Editing a nanobody against the thioesterase YbgC

One acidic side chain on this target has two basic side chains for company, and a binder that reaches the site has to deal with both kinds of charge at once. The target is the acyl-CoA thioesterase YbgC from Acetobacteraceae, a member of a family of enzymes that cleave acyl-CoA thioesters. The binder is a nanobody, a single antibody domain that makes contact mainly through three loops, CDR1, CDR2 and CDR3.

Target sequence: MAKHSIRIRVYYEDTDAGGVMYHARYLAFAERARTEALRSCQASVLDLAQDYNMCFVVANANISYKRPLKLDDEVTVTTILQEIQGATTVLLQLFTVGALLYASMEVKLACLSTQTMRPVRMPEKWKVALLAISP
Starting binder: QVQLQESGGGLVQAGGSLRLSCAGSGRLSDLDLVAWFRQAPGKEREFVSSIDISSGKIVYRDSVKGRFTIARDNAANAVYLQMNSLKPEDTAVYYCAALDEPKSRAYWGQGTQVTVSS

This is the structural model for those sequences.
Amino acid sequence: MAKHSIRIRVYYEDTDAGGVMYHARYLAFAERARTEALRSCQASVLDLAQDYNMCFVVANANISYKRPLKLDDEVTVTTILQEIQGATTVLLQLFTVGALLYASMEVKLACLSTQTMRPVRMPEKWKVALLAISP
Amino acid sequence: QVQLQESGGGLVQAGGSLRLSCAGSGRLSDLDLVAWFRQAPGKEREFVSSIDISSGKIVYRDSVKGRFTIARDNAANAVYLQMNSLKPEDTAVYYCAALDEPKSRAYWGQGTQVTVSS
């Protein structure tokens, strides 16, 4: 199935005093997951910067929280391609523990030139990496 | 909607060659990218090669550079993967995939088995 997953354990640094994961930490875990999905297809974000003077930025994120992640949970963050058009892509990112869904996120990324900070068409290797995680 | 179909798989001895073909129910020249992926049993699907339809730019997985060649034939409405110097580790189901960026859609074929015996 066309998807990519990583597993991340929830630590003290990710939680409030009650052991519940802060909402902002979902964004950080999601970014790690996207970065590793691209790396797994030999399309690292560092290569994008070094070889093309381009980067991905988040243009929009929509998160639905269904169940709280807590200290010591091991969450699987799964990344799936939803849409891709030239300079932009929409990814679905799912946070699961076992078979249960804890959160979902749709994130829109834009590929920008690091020199102008304007949208630019992503290079072929990054389009291939995103195709690799299409459903 | 585009339907992709792979052909050309089979059994071959190490060092041999096969040519895979990817055909579409619609014109492949209307797509943005066509790519080959492969998946061995118990392993994750991995990228093999791609061709950008408009620019002609080609990308290869490092482990197949120099052995595999991707090419397209607009008259035949097909994209080919020529696989030379095959090794047992090339054994996998090979999938054709394509990207239609204006429609924000990806298409996958059903796969064709390639088996390389030692």

Residues are numbered sequentially along each chain. The acidic residue is the target's Glu124, on a helix with Lys127, Val128 and Leu131; Arg121 lies in the loop just before it. Beside them runs a strand that includes Ile84 and Gln85, followed by Gly86.

In the starting model, the binder's Asp52 (CDR2) forms a salt bridge with Lys127 while sitting close to Glu124, which carries the same charge. Asp32 (CDR1) pairs with Arg121, and Glu101 (CDR3) pairs with both Arg121 and Lys127. Leu33, Phe37, Phe47, Ala97, Leu99 and Trp108 supply nonpolar contacts.

Every structure here is a computed model, and every effect on binding is a computed interface score, not a laboratory measurement. Each trial changes the baseline, the best design so far, and an edit is carried forward only if the score rises.

1. What happens if two small CDR3 residues become bulkier and greasier, with A98L and P102I made together? The pair scores below the baseline, which stays as it is. In the baseline, Ala98 only grazes the target's Leu131 and Pro102 only grazes Gln85. In the variant, neither Leu98 nor Ile102 holds a lasting contact with the target. Added nonpolar bulk probably brings little when it finds no surface to cover, though the two edits can't be separated.

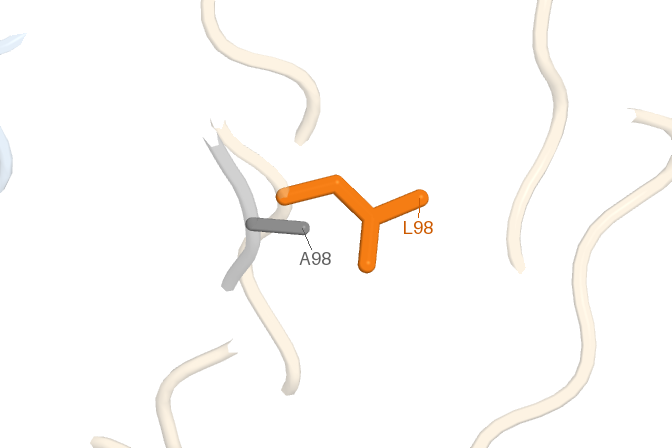
Close-up of A98L, with the old side chain in gray and the new one in orange; no target residue is close enough to be drawn. Here and below, any dashes link polar atoms that lie close in one sampled model; the text goes by what most predictions agree on, which may be fewer bonds.

2. Can a large aromatic ring stand in for an acid in the middle of CDR3? This trial joins E101W to A106I, also in CDR3. It scores far below the baseline, so neither edit is kept. Glu101 starts with salt bridges to Arg121 and Lys127 and a hydrogen bond to the backbone of Gly86, while Ala106 lightly touches Leu131 and Ser134. The variant's modelled position is too uncertain for its new contacts to be read. A likely factor is that tryptophan has no negative charge to offer the two basic residues, but A106I may share the blame.

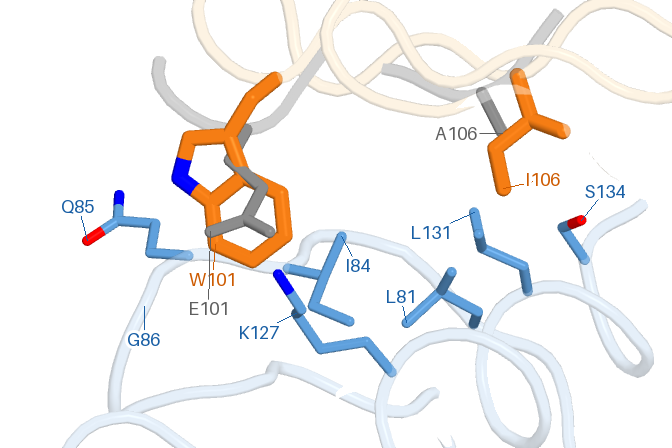
Close-up of E101W and A106I, near target residues including Gly86, Lys127 and Leu131.

3. Asp52 in CDR2 has an acid and a base within reach, so would a histidine suit the spot better? D52H, made alone, scores below the baseline. His52 still lies against Glu124, but the salt bridge with Lys127 is gone, and neighbouring Lys57 loses its own contact with Glu124. The simplest inference is that easing the clash of like charges does not repay the loss of the charge pair. Asp52 remains.

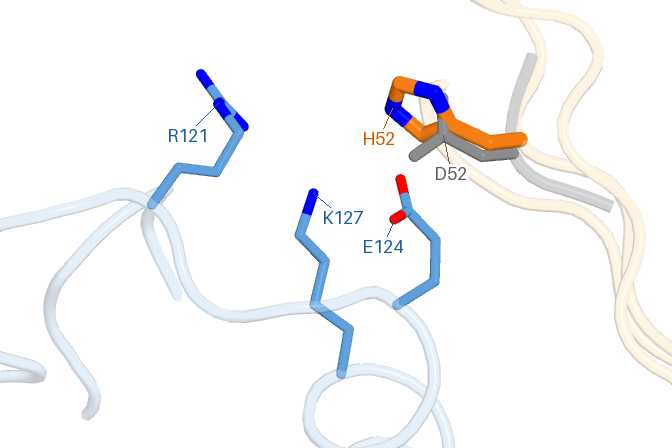
Close-up of D52H, with the target's Arg121, Glu124 and Lys127.

4. What if CDR1 gives up an acid and CDR2 gains one? D32H and S55D are tried together, and the result scores far below the baseline, which is retained. Asp32 begins in a salt bridge with Arg121, and Ser55 just brushes Glu124. No dependable placement emerges for the variant, so its contacts stay unknown. Charge offers a plausible reason: one edit removes an acid facing a basic residue, and the other adds an acid near Glu124. Which matters more is unresolved.

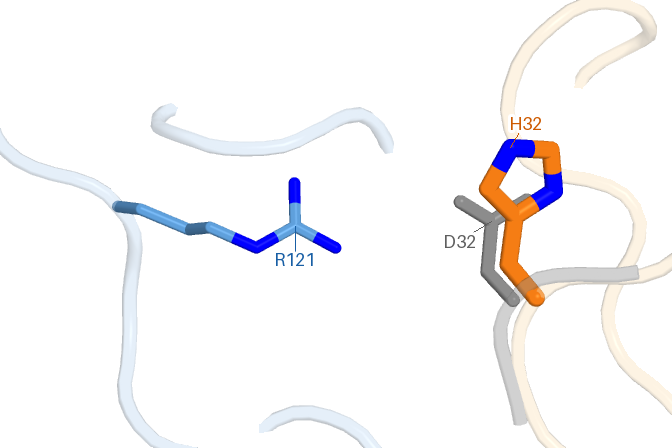
Close-up of D32H, with the target's Arg121.

5. Does tyrosine, an aromatic with a polar group, do the job of Glu101? E101Y is combined here with S55A, a small trim in CDR2. The pair scores below the baseline and is dropped. Glu101's two salt bridges and its hydrogen bond to the Gly86 backbone are what the edit puts at risk, whereas Ser55 has only a slight touch on Glu124 to lose. The variant's pose can't be trusted, so the new contacts are unreadable. Loss of the negative charge is again a reasonable suspect, not a proven one.

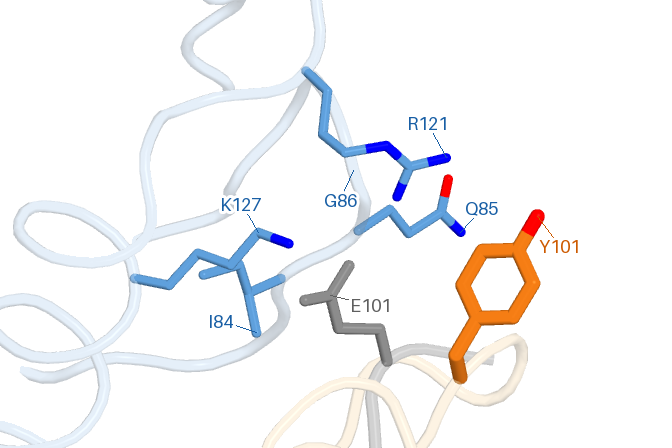
Close-up of E101Y, with target residues including Gly86, Arg121 and Lys127.

6. And if Glu101 becomes something small and polar, with no other change? E101T scores level with the baseline, so nothing is carried forward. Thr101 gives up both salt bridges and the Gly86 hydrogen bond, and rests against Ile84 and Gln85 instead. Meanwhile Asp32 in CDR1 gains a salt bridge with Lys127. That new charge pair may offset part of what is lost, which would explain why removing the acid costs so little here.

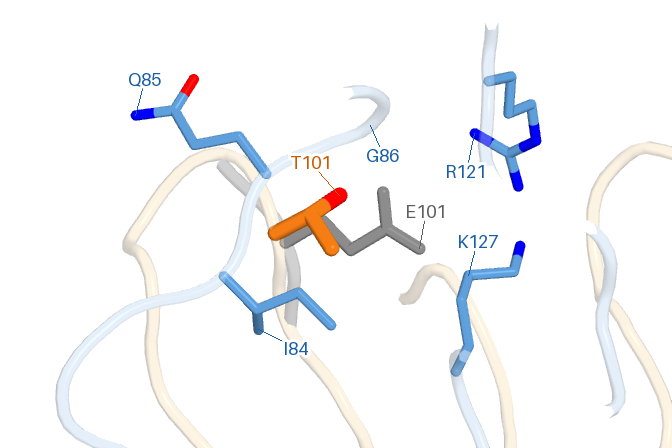
Close-up of E101T, with the target's Ile84, Gln85, Gly86, Arg121 and Lys127.

7. Could two larger side chains, one in CDR2 and one in CDR3, widen the contact? The edits are D52Y and S104L, and together they score far below the baseline. Asp52 brings the salt bridge with Lys127. Ser104 sits against Glu83 and forms a hydrogen bond with Gln85. The model can't place the variant reliably, so what replaces these contacts is unknown. Neither tyrosine nor leucine carries a charge for Lys127, which probably hurts at position 52, but the trial doesn't divide the loss between the edits. The baseline holds.

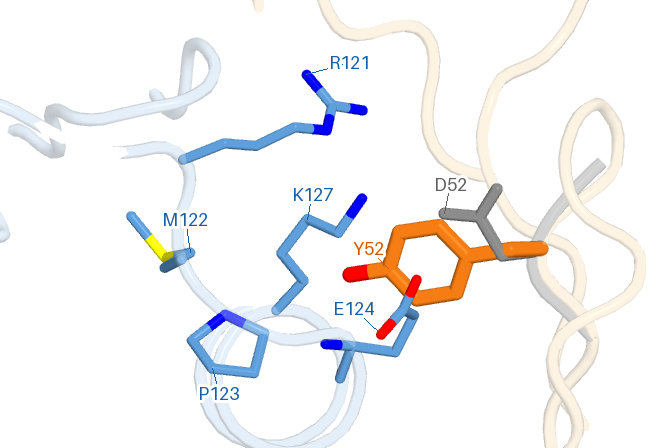
Close-up of D52Y, laid onto the earlier design's pose, near target residues including Arg121, Glu124 and Lys127.

8. Does Ser104 do better as a histidine, which is larger but still polar, if Ala98 shrinks to glycine at the same time? A98G with S104H scores far below the baseline, and both edits are discarded. Before the change, Ser104 touches Glu83 and hydrogen-bonds with Gln85, and Ala98 has only its faint contact with Leu131. Afterwards the predicted pose is unreliable. The extra size of histidine may be a poor fit, but the contacts can't confirm it, and A98G could contribute.

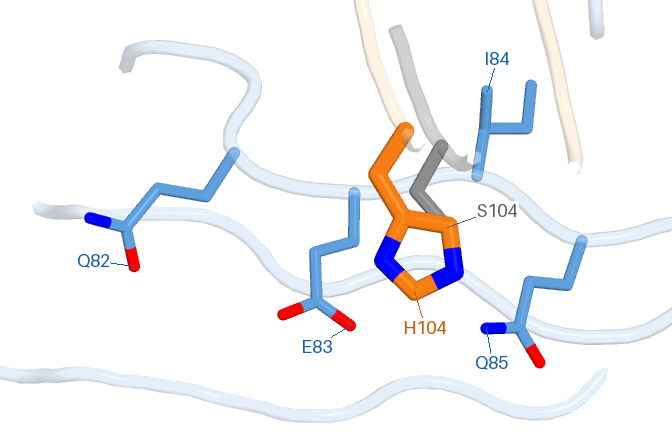
Close-up of S104H, with the target's Gln82, Glu83, Ile84 and Gln85.

9. Lys57 in CDR2 places a positive charge near Glu124, so what happens when it is cut back to a serine? K57S, on its own, scores above the baseline and becomes the new one. Lys57 lies against Glu124 but forms no salt bridge with it in the model. Ser57 makes a hydrogen bond to Glu124, Ser50 gains one too, and Val59 now rests on the same residue, while Asp52 loses its packing there. A shorter side chain may give the neighbours better access to this acid.

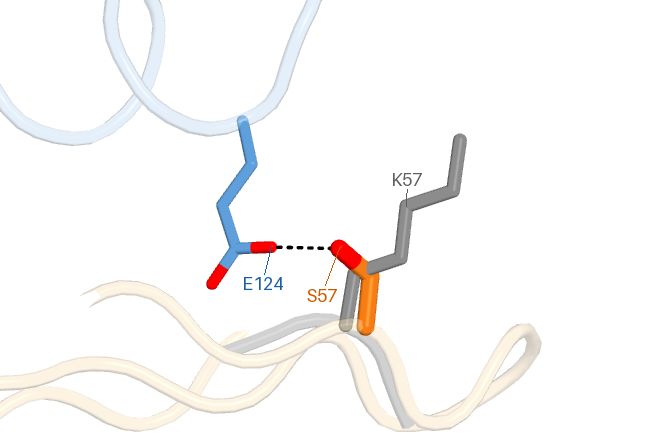
Close-up of K57S, with the target's Glu124.

10. With Ser57 in place, is there room for a tyrosine at position 104? S104Y, the only edit, scores below the baseline, which is unchanged. Yet the listed contacts are the same before and after: both side chains pack against Glu83 and Gln85 and hydrogen-bond with Gln85. The contacts therefore don't explain the drop. They do show that keeping a set of contacts is no guarantee of keeping the score.

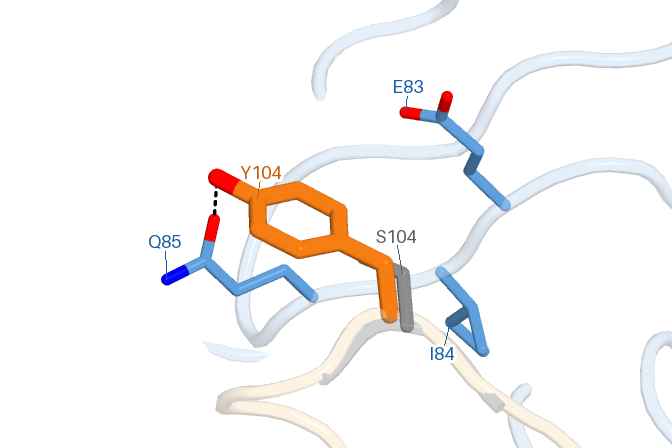
Close-up of S104Y, with the target's Glu83, Ile84 and Gln85.

11. Can moving a methyl group or adding one make a difference? V34I, in CDR1, adds one; L99I, in CDR3, only changes the branching. Together they score above the baseline and are carried forward. Residue 34 has no lasting contact with the target in either form. Leu99 lies against Ile84 and Leu131, and Ile99 keeps both and adds Lys127. Ser104 also gains a backbone-to-backbone hydrogen bond with Ile84. The better nonpolar coverage by Ile99 is a plausible source of the gain, but V34I could help indirectly.

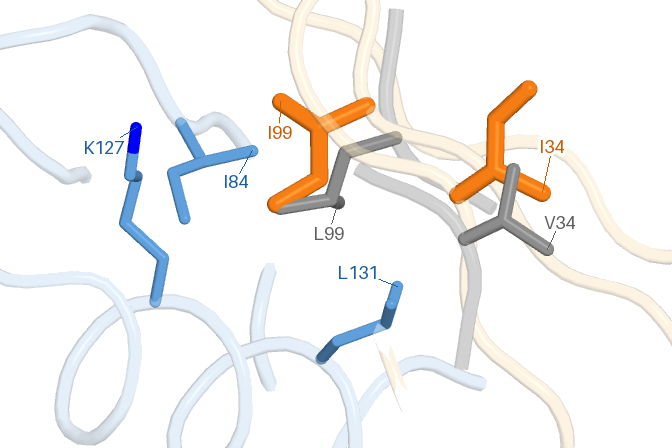
Close-up of L99I and V34I, with the target's Ile84, Lys127 and Leu131.

12. If acids suit the basic patch, does a longer one in CDR1 suit it more? D32E is paired with A98F in CDR3, and the result scores below the baseline. Glu32 actually gains contacts: salt bridges with both Arg121 and Lys127, and a hydrogen bond to the Gly86 backbone. Phe98 merely skims Leu131, as Ala98 did. Elsewhere, Glu101 loses its own hydrogen bond to Gly86 and its contact with Gln85, and Arg45 comes away from Ala2. Glu32 may be partly replacing Glu101 instead of adding to it. Both edits are left out.

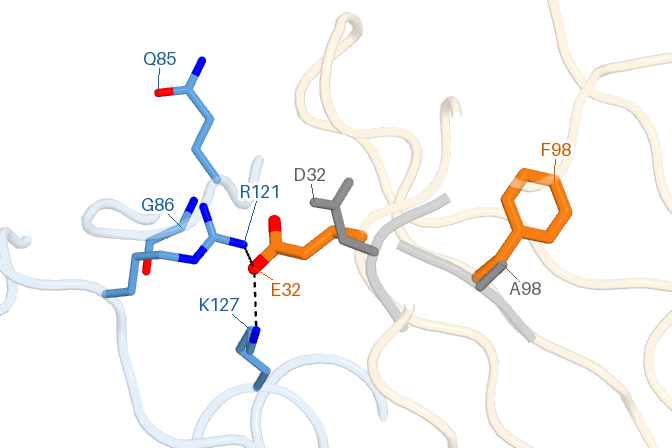
Close-up of D32E and A98F, with the target's Gln85, Gly86, Arg121 and Lys127.

13. What does the same lengthening do in CDR2, when Ser104 also loses its side chain? D52E and S104G score above the baseline, and both join it. Glu52 has the contacts Asp52 had: salt bridges with Arg121 and Lys127, and Glu124 uncomfortably near. Gly104 gives up the contacts with Glu83 and Gln85 but keeps the backbone-to-backbone hydrogen bond with Ile84. On paper the interface loses contacts, so they don't account for the gain, nor do they show which edit earns it.

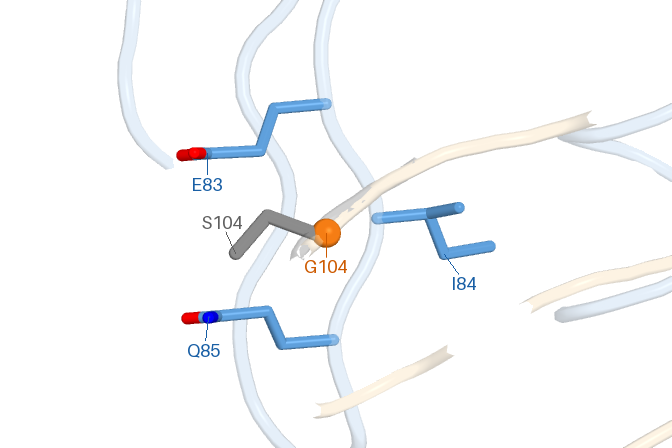
Close-up of S104G, with the target's Glu83, Ile84 and Gln85.

14. Would Glu124 welcome a polar partner from CDR1, while a long nonpolar side chain fills in from CDR3? The edits are L33T and A106M, and they score below the baseline, which stands. Thr33 does hydrogen-bond with Glu124, but the contact Leu33 made with Val128 disappears. Met106 reaches Leu81, Glu83, Ile84 and Leu131, where Ala106 had only light touches. Against that, Ser57 loses its hydrogen bond to Glu124 and Arg45 its contact with Ala2. Threonine is probably a weaker match than leucine for nonpolar Val128, though A106M can't be cleared.

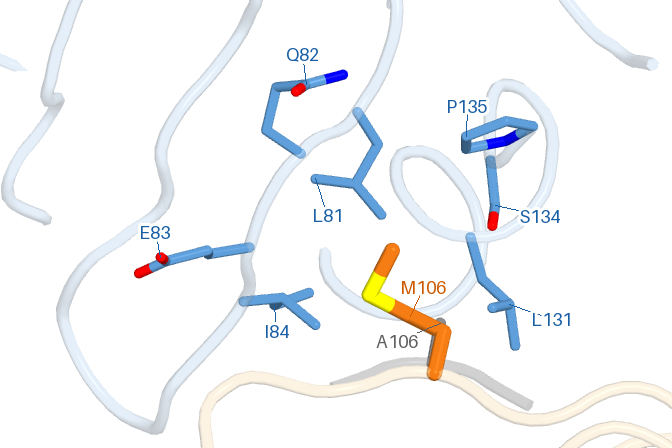
Close-up of A106M, near target residues including Leu81, Ile84 and Leu131.

15. Is there something to gain from a slightly larger residue at the end of CDR2 and an aromatic one in CDR3? V59I with D100F scores about even with the baseline, so the baseline stays. Ile59 keeps Val59's contact with Glu124 and extends to Lys125. Asp100 barely meets Ile84, and Phe100 meets nothing steadily. Asp32 picks up Lys127, while Glu101 loses contact with Gln85 and Gly86, and Arg45 loses a hydrogen bond to the Ser134 backbone. These gains and losses may roughly cancel.

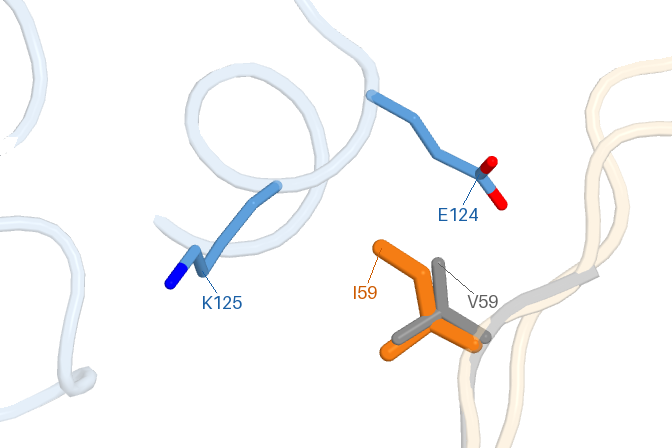
Close-up of V59I, with the target's Glu124 and Lys125.

16. Does a positive charge at position 57 deserve another chance, this time as arginine? S57R comes with A106I, and the pair scores far below the baseline. Arg57 only grazes Glu124, and the hydrogen bond from Ser57 is gone. Ile106 packs against Leu81, Ile84 and Leu131, but Ala97 and Trp108 both lose their contact with Leu131. The bulkier Ile106 may be displacing neighbours as it makes its own contacts. How much each edit costs is not settled, and neither is kept.

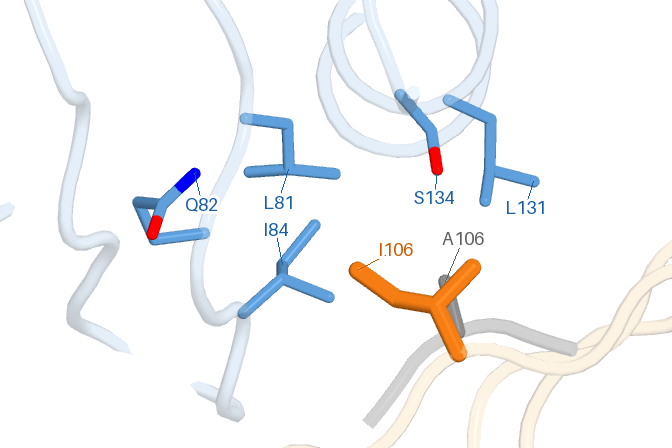
Close-up of A106I, with target residues including Leu81, Ile84 and Leu131.

17. What if two CDR3 positions return to their original residues, with I99L and G104S together? This scores below the baseline. Leu99 still touches Ile84 and Lys127 but no longer Leu131. Ser104 uses its side chain to hydrogen-bond to the backbone of Ile84, in place of the backbone-to-backbone bond. Glu101 also loses contact with Gln85 and Gly86, and Arg45 its hydrogen bond to Ser134. Reduced nonpolar contact at Leu131 is a likely part of the cost. Ile99 and Gly104 stay.

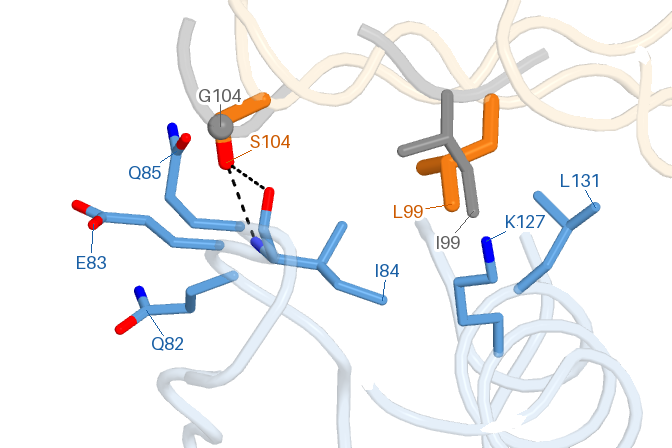
Close-up of I99L and G104S, near target residues including Ile84, Lys127 and Leu131.

18. Could a lysine at position 50 pair with Glu124, with a tyrosine at position 98 beside it? S50K and A98Y score far below the baseline, and both are rejected. Ser50, in CDR2, starts with a hydrogen bond to Glu124, and Ala98 with its glancing touch on Leu131. The variant has no pose firm enough to show whether Lys50 meets the acid at all. Both new side chains are much larger than the old ones, so crowding is a fair guess, but only a guess.

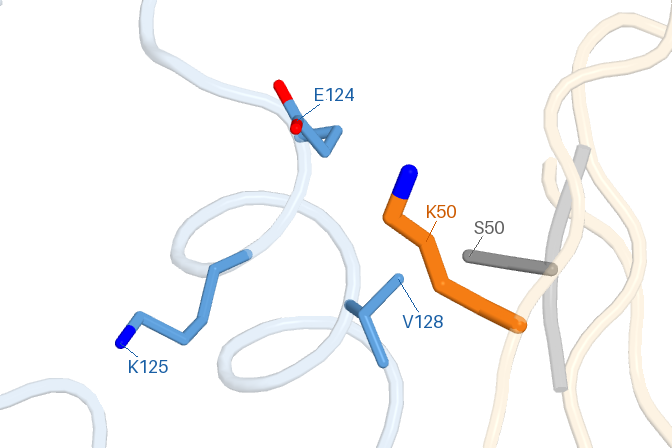
Close-up of S50K, with the target's Glu124, Lys125 and Val128.

The best design overall is therefore the baseline set in trial 13. It carries V34I, D52E, K57S, L99I and S104G, and it scores far above the starting design, with an interface the model predicts confidently.

Final binder: QVQLQESGGGLVQAGGSLRLSCAGSGRLSDLDLIAWFRQAPGKEREFVSSIEISSGSIVYRDSVKGRFTIARDNAANAVYLQMNSLKPEDTAVYYCAAIDEPKGRAYWGQGTQVTVSS

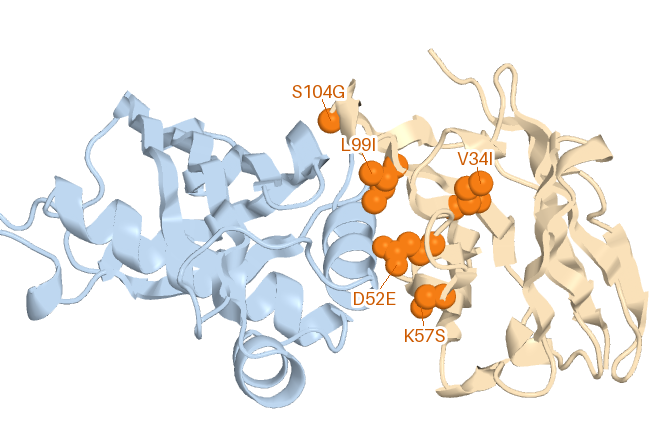
The whole final complex, with the target in pale blue, the binder in pale orange, and the side chains that differ from the start as orange spheres.

What does this target want from a binder? The predictions favor acids facing Arg121 and Lys127. At position 52, glutamate sits in the best design, aspartate also works, and histidine alone costs score. Asp32 is best left as it is, since both replacements score lower, though each came with a second edit. Glu101 is less strict: threonine matches it, while the aromatic replacements fall short in paired trials.

Around Glu124, the predictions favor small polar side chains. Serine at position 57 is the clearest case, because K57S was tested alone. Ser50 makes a similar contact, and the larger, positively charged replacements at both positions score far lower, again in pairs.

The nonpolar side of the site, Ile84, Val128 and Leu131, favors Leu33 and Ile99, backed by Phe37, Phe47, Ala97 and Trp108. At position 104, glycine appears in the best design and every larger residue tried scores lower than the serine it replaced, but only tyrosine was tested alone.

What should be avoided is bulk added on speculation. All four replacements at position 98 and all three trials at position 106 score lower, always with a partner edit that may share the cause. New contacts are not enough if neighbours lose theirs, and some results, such as S104Y, are not explained by contacts at all.